The starting design was an 82-residue helical minibinder, set against a DUF2442 domain-containing protein from a Gammaproteobacteria bacterium. Its second and third helices lay across a patch of strands and loops on the target.

Target sequence: MSTPLVQVEPVYSVDIPVGHKSCTVMVLPNNELRLYIANCLRKKNTREDRSEILYVSSNIELYWEEHSYVEALYDCVQHTLQVRVNQQIVFEQNIR

Starting binder sequence: QVRIEASFVEEAIAILERSGDRRAFSRLLKSYFERLLREQGTRSERLERELRQYWYAFDAAKDQYVYNGDPAALGQLRALVQ

Predicted starting complex, target first:
């Protein structure tokens, strides 16, 4: 399984298992938030509007009719990363 | 024991090539696998494990094609044909 090449070292990275897939949330320099599912980049937020809260989300196709919904929020002021799976917080930390 | 038909694989490939429509791909896959289950009659742990592995293979190829733009994914799908 190939891992996408990241040209810049992430400030923080966390792996969250969701079913048989892995969800990776990365915070990059310049306040970019990325969401990878099964090593495929699904969404990114490059903070083009200078929002204090960065948000990404994606559906995760699992087996048969199963799916999950993952959300990641990064507070650029407080440096707090939160990840939710199906509206339940599964990760929340200050990543300074 | 489970046989993946070439016509199904080509139909799935056509969806990816034409549009990359993930929902249409999933609907096609679900419909086909429901047919395979009906044809087997009795469900067993072995059958369900085999179908799960095929499902994962189709889904992984869909992700690689749609999100990574990897054309090798289509060859991986063709390799599933019995």
């Amino acid at each position: 399984m190939s891992t996408p090449l990241v040209q810049v070292e992430p400030v923080y990275s966390v792996d969250i298992p969701v079913g048989h897939k892995s969800c990776t949330v990365m915070v990059l320099p310049n306040n970019e938030l990325r969401l990878y599912i099964a090593n495929c980049l699904r969404k990114k937020n490059t903070r083009e509007d200078r929002s204090e809260i960065l948000y990404v989300s994606s559906n995760i196709e699992l087996y048969w009719e199963e799916h999950s919904y993952v959300e990641a929020l990064y507070d650029c002021v407080q440096h707090t990363l939160q990840v939710r799976v199906n509206q339940q917080i599964v990760f929340e930390q200050n990543i300074r | 024991q489970v046989r993946i038909e070439a016509s199904f694989v080509e139909e799935a490939i056509a969806i990816l090539e034409r549009s990359g429509d993930r929902r249409a791909f999933s609907r096609l896959l679900k419909s086909y696998f429901e047919r395979l289950l009906r044809e087997q009659g009795t469900r067993s742990e072995r059958l369900e494990r085999e179908l799960r592995q095929y499902w994962y293979a189709f889904d992984a190829a869909k992700d690689q094609y749609v999100y990574n733009g990897d054309p090798a994914a289509l060859g991986q799908l063709r390799a599933l044909v019995q």

From helix 2, the binder's F33, E34 and L37 gathered around the target's W64, while K30 and R22 formed salt bridges with the target's E65 and E61, respectively. On helix 3, R52, W55 and Y56 packed against the target's Y63, with W55 also reaching W64 and Y56 reaching H20. Farther along, the binder's D59 and D63 paired with the target's K21, K62 paired with its E61, and Y67 rested on its C40 and R42.

Every structure, gain, loss and tie described here was estimated by computation, and none was measured. Each candidate carried one or more swaps in the binder and was compared with the current lead, the best design up to that point.

The first candidate, K30R in helix 2, was favored by the calculation. The lysine had packed against the target's E65 and formed a salt bridge with it. Arginine kept both interactions and also lay against the target's W64. Its flat guanidinium group can pair with a carboxylate while resting on an aromatic ring, which probably suited this spot. The candidate became the current lead.

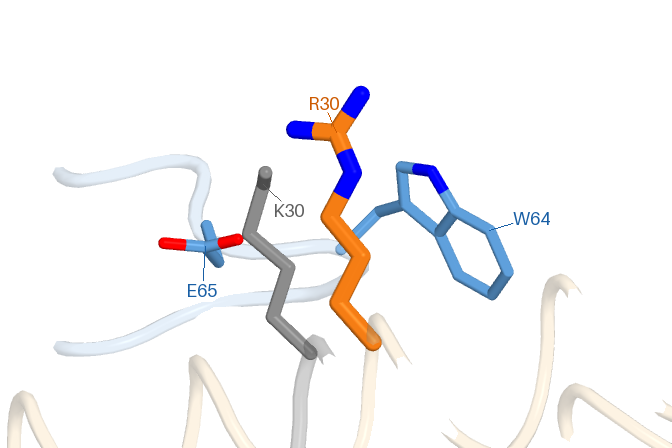
K30R beside the target's W64 and E65, with the old side chain in gray, the new one in orange and target residues in blue. Throughout, dashed lines are the polar contacts of just the one model drawn; the text follows the consensus of the predictions, so the two can differ.

Combining R52L, K62Y and D63I in helix 3 was predicted to weaken binding greatly. R52 had packed on the target's Y63, and K62 and D63 had formed salt bridges with its E61 and K21. With all three charges gone, the model could no longer place the binder reliably. Losing the charge pairing was a plausible cause, but this candidate could not show which swap mattered most.

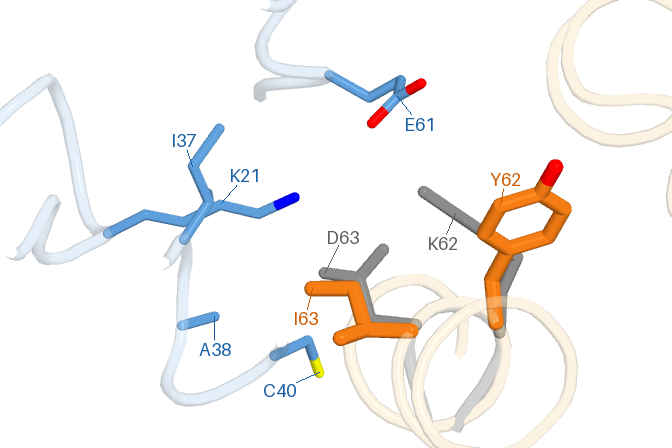
K62Y and D63I, overlaid on the earlier pose, with the target's K21, I37, A38, C40 and E61.

Y56E, also in helix 3, underperformed in silico. The tyrosine had packed against both H20 and Y63 of the target. Glutamate kept contact with Y63 and hydrogen-bonded to it, but lost H20. Elsewhere, the binder's D63 gained a salt bridge to the target's R42, while its E34 came off W64. The new polar contacts apparently did not make up for the broad ring.

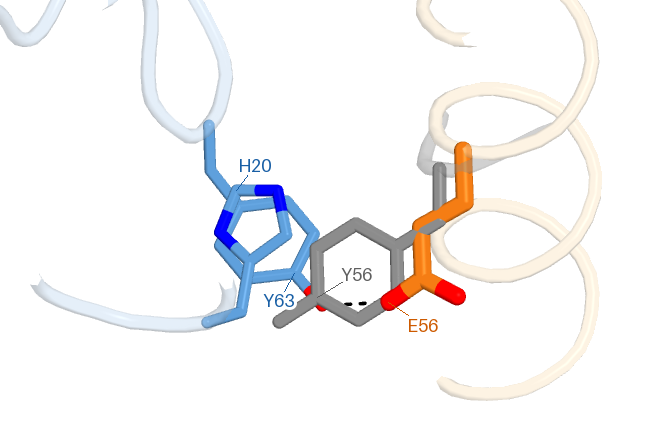
Y56E with the target's H20 and Y63.

Q40R in helix 2 left predicted binding essentially unchanged. Neither glutamine nor arginine made lasting contact with the target, so the added charge had no evident partner. The swap was not kept.

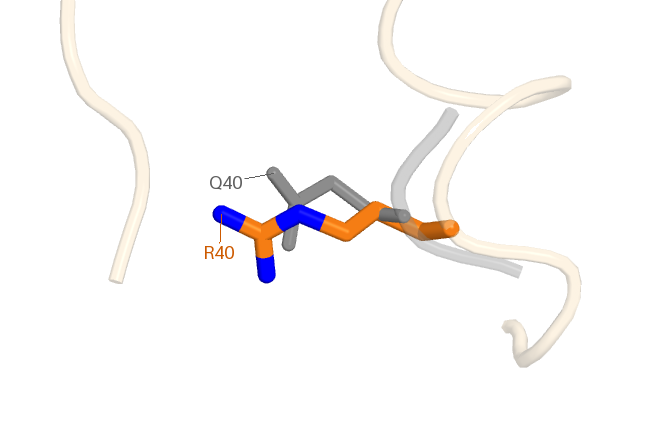
Q40R, with no target residue near enough to draw.

The calculation strongly disfavored Y56H. Histidine packed on the target's H20 and hydrogen-bonded to it, but gave up Y63, the reverse of what glutamate had done. The binder's Y67 also lost its hydrogen bond to the target's R42, which now paired with D63 and lay near the like charge of K62. Together, the two swaps suggested that position 56 needed a side chain large enough to cover both target rings.

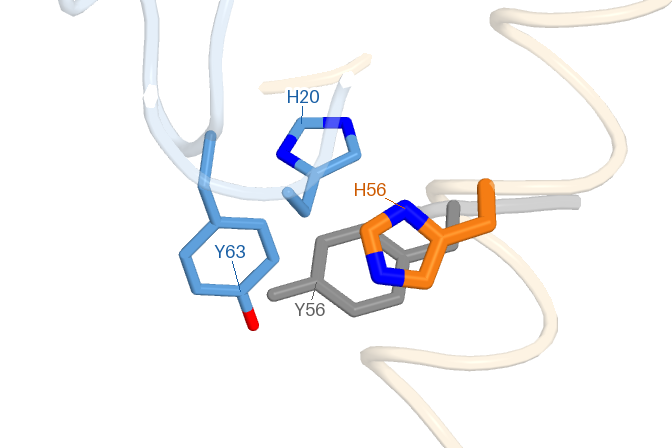
Y56H with the target's H20 and Y63.

A candidate carrying R22A and R27A in helix 2 and L47F in helix 3 outperformed the current lead in silico. R22 had formed a salt bridge with the target's E61 but also sat near its positively charged R42, whereas alanine only grazed E61. Position 27 lost a faint contact with the target's E65, and position 47 stayed off the interface. Relief of repulsion may have outweighed the lost salt bridge, although no swap was tested alone. All three were carried forward.

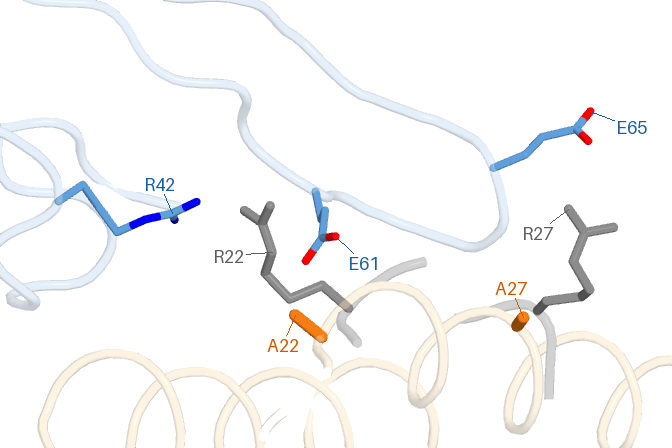
R22A and R27A with the target's R42, E61 and E65.

Together, E48W, L51I and Q64Y in helix 3 were heavily disfavored by the calculation. Positions 48 and 51, previously clear of the target, now brushed its Y63, and I51 also brushed its W64. The binder's Q64 had lightly touched the target's A38 and C40, and tyrosine packed on C40. These added contacts did not explain the decline, but they showed that touching more of the target need not improve a design.

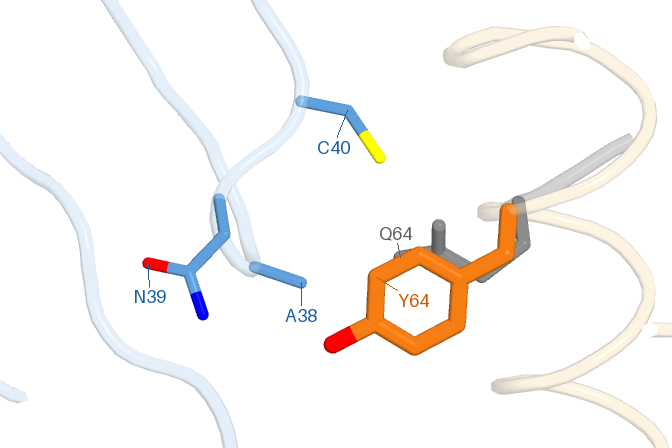
Q64Y with the target's A38, N39 and C40.

Y56P was predicted to weaken binding sharply. Proline held on to neither H20 nor Y63 of the target, so like the other replacements here it failed to span the pair. It also lacks the backbone amide hydrogen that a helix uses for bonding, and may have distorted helix 3.

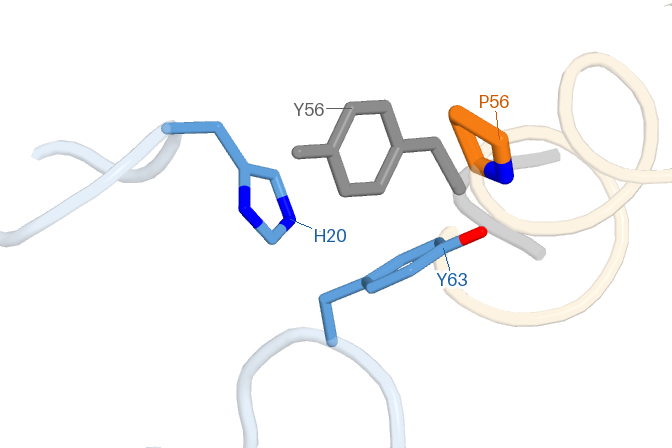
Y56P with the target's H20 and Y63.

Y67P, near the end of helix 3, underperformed by a wide margin in silico. The tyrosine had packed on the target's C40 and R42 and hydrogen-bonded to R42. With proline, no dependable binding pose emerged. The lost side chain, a disturbed helix or both could have been responsible.

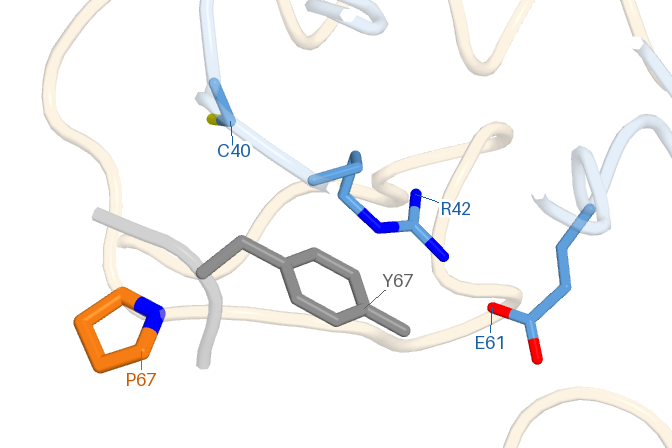
Y67P, overlaid on the earlier pose, with the target's C40, R42 and E61.

D70N, in the loop after helix 3, was strongly favored by the calculation. Neither residue had a persistent contact with the target, so the interface offered no direct explanation. Asparagine keeps roughly the shape of aspartate without the charge, which might have changed the loop's conformation or the binder's longer-range electrostatics. This candidate became the current lead.

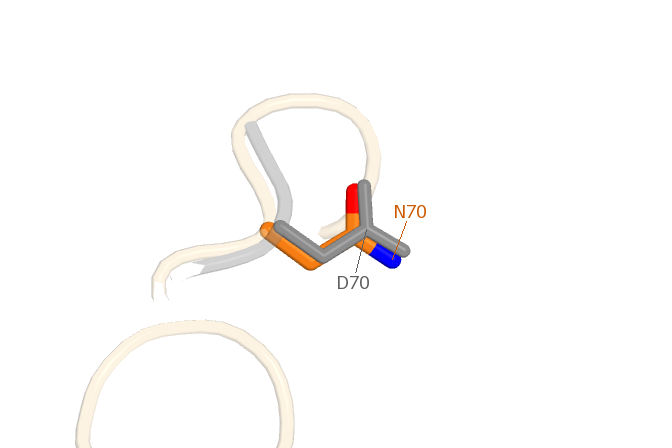
D70N, with no target residue close enough to show.

With D59E in helix 3, the binder was predicted to bind much more weakly. Aspartate had formed a salt bridge with the target's K21, but glutamate lost it and merely skimmed the target's E61. The binder's K62 and Y67 also lost their salt bridge and packing, respectively, with E61, though N68 gained packing on the target's C40. The swap kept the charge and added just one methylene group, so the pairing here seemed to depend on side-chain length.

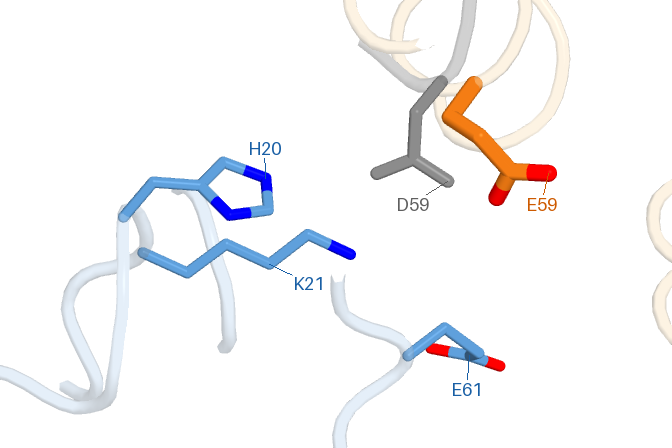
D59E with the target's H20, K21 and E61.

N68D, at the end of helix 3, performed about as well as the current lead in silico. Asparagine had lightly touched the target's C40, and aspartate did the same while also grazing its S2. The binder's Y67 stopped packing on C40. These shifts at the edge of the interface brought no net benefit, and the swap was dropped.

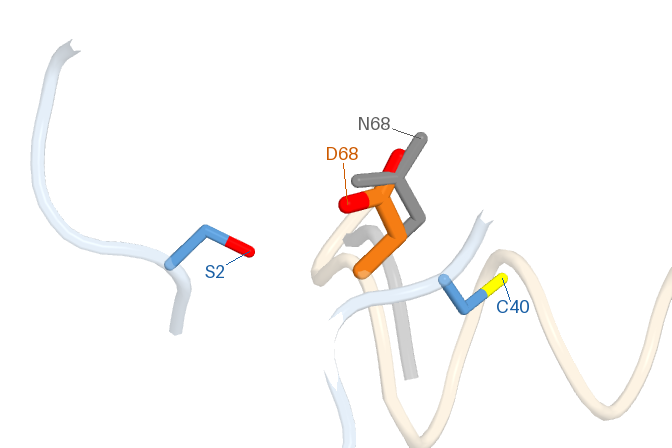
N68D with the target's S2 and C40.

The calculation neither favored nor disfavored the combination of Q1G, Q40R and N68D. Positions 1 and 40 stayed away from the target. This time D68 packed on the target's S2 and T3 and hydrogen-bonded to T3, including its backbone. Chain ends are often mobile, which may be why these contacts near the target's N-terminus came with no gain. The current lead was retained.

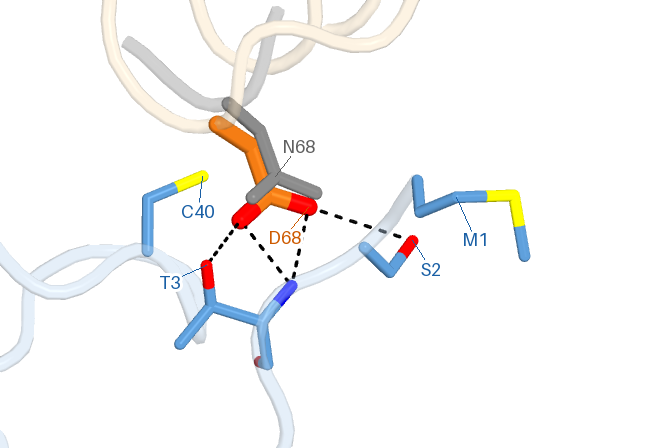
N68D with the target's M1, S2, T3 and C40.

A6R in helix 1 fell far behind the current lead in silico. The alanine had no stable contact with the target, yet the variant could not be placed on it with any certainty. No lost contact accounted for this. One possibility was that the long, charged side chain upset the packing of the binder's own helices.

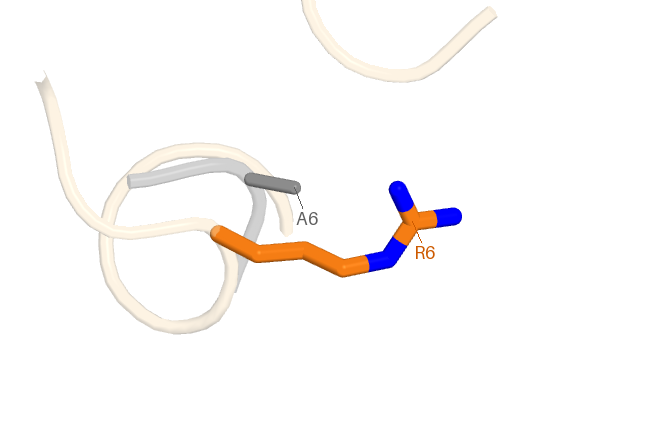
A6R, overlaid on the earlier pose, with no target residue near enough to draw.

For R52A in helix 3, the prediction was a large loss of binding. Arginine had lain against the target's Y63, and trimming it to a methyl group left no trustworthy pose. This single swap isolated a position also changed in the earlier candidate containing R52L. Both results were consistent with a need for arginine's long, flat-tipped side chain against that ring.

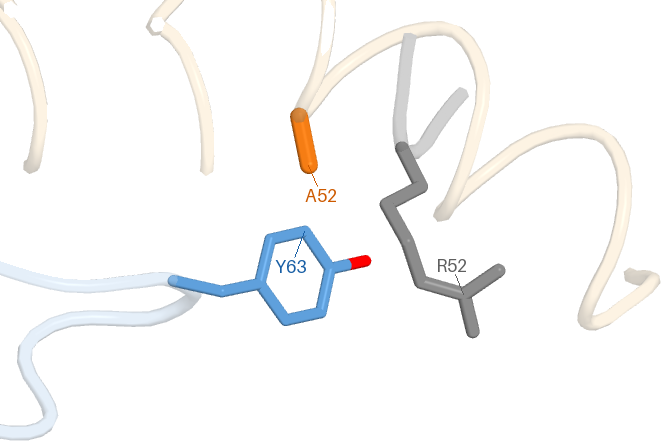
R52A, overlaid on the earlier pose, with the target's Y63.

D63Q in helix 3 was strongly disfavored by the calculation. Aspartate had paired with the target's K21, despite lying near the like charge of its E61. Neutral glutamine could form no salt bridge, and the binder's placement became uncertain, as it had in the candidate containing D63I. The attraction to K21 was probably worth more than the repulsion cost.

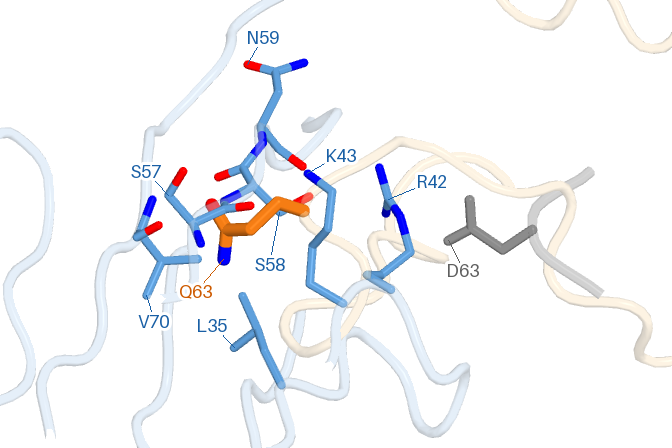
D63Q, overlaid on the earlier pose, with the target's L35, R42, K43, S57, S58, N59 and V70.

A27P, E34Y and L37I, made together in helix 2, were predicted to weaken binding severely. A27 had only brushed the target's E65, while E34 and L37 had packed on its W64. The variant had no reliable pose. Proline could have bent the helix, and the bulky tyrosine or beta-branched isoleucine could have spoiled the fit around W64, but these effects could not be separated.

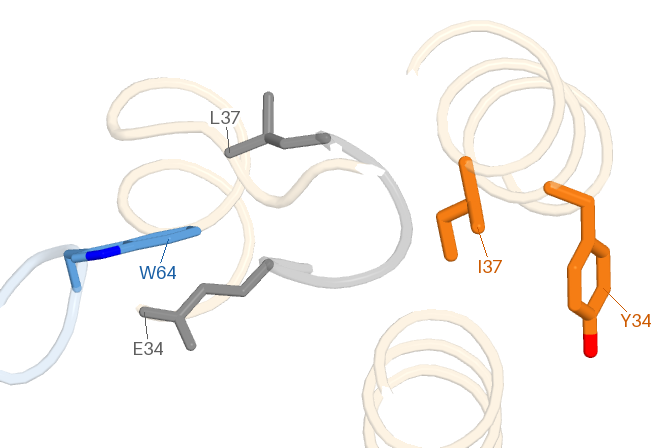
E34Y and L37I, overlaid on the earlier pose, with the target's W64.

The best design overall was therefore the one carrying R22A, R27A, K30R, L47F and D70N. It far outperformed the starting design in silico, and its interface was modelled with confidence.

Final binder sequence: QVRIEASFVEEAIAILERSGDARAFSALLRSYFERLLREQGTRSERFERELRQYWYAFDAAKDQYVYNGNPAALGQLRALVQ

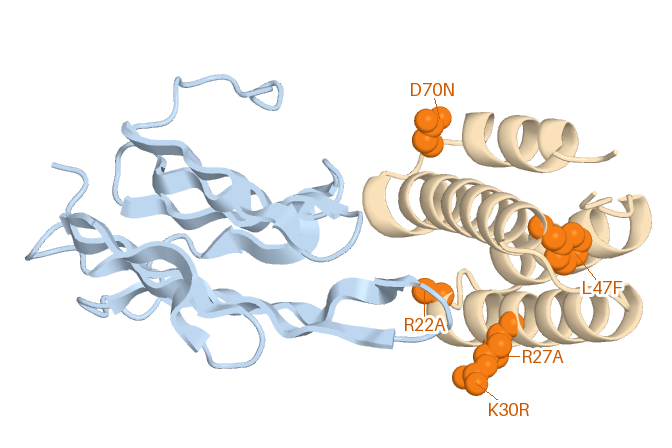
The final complex, with the target in pale blue, the binder in pale orange and side chains that differ from the start as orange spheres.

Taken together, the predictions favored a binder that covered the target's exposed rings. The target's W64 was surrounded by the binder's R30, F33, E34, L37 and W55, with arginine preferred over lysine at position 30, where it also paired with the target's E65. The target's Y63 was met by R52, W55 and Y56. Arginine was preferred at 52, and at 56 only tyrosine, of the residues tried, spanned both Y63 and H20. F33 and W55 were never varied, so their roles were inferred from the models alone.

Beside those rings, the predictions favored closely matched charges: aspartates at binder positions 59 and 63 for the target's K21, with K62 facing its E61. The binder's Y67 completed the interface, packing on the target's C40, R42 and E61 and hydrogen-bonding to the last two. Away from the target, neutral asparagine was preferred over aspartate at 70, for reasons the contacts did not reveal.

The calculations argued against proline in the contacting helices, lengthening D59, neutralizing D63, shrinking R52 or Y56, and placing arginine at binder position 6. Extra contacts at the rim of the interface brought no predicted advantage.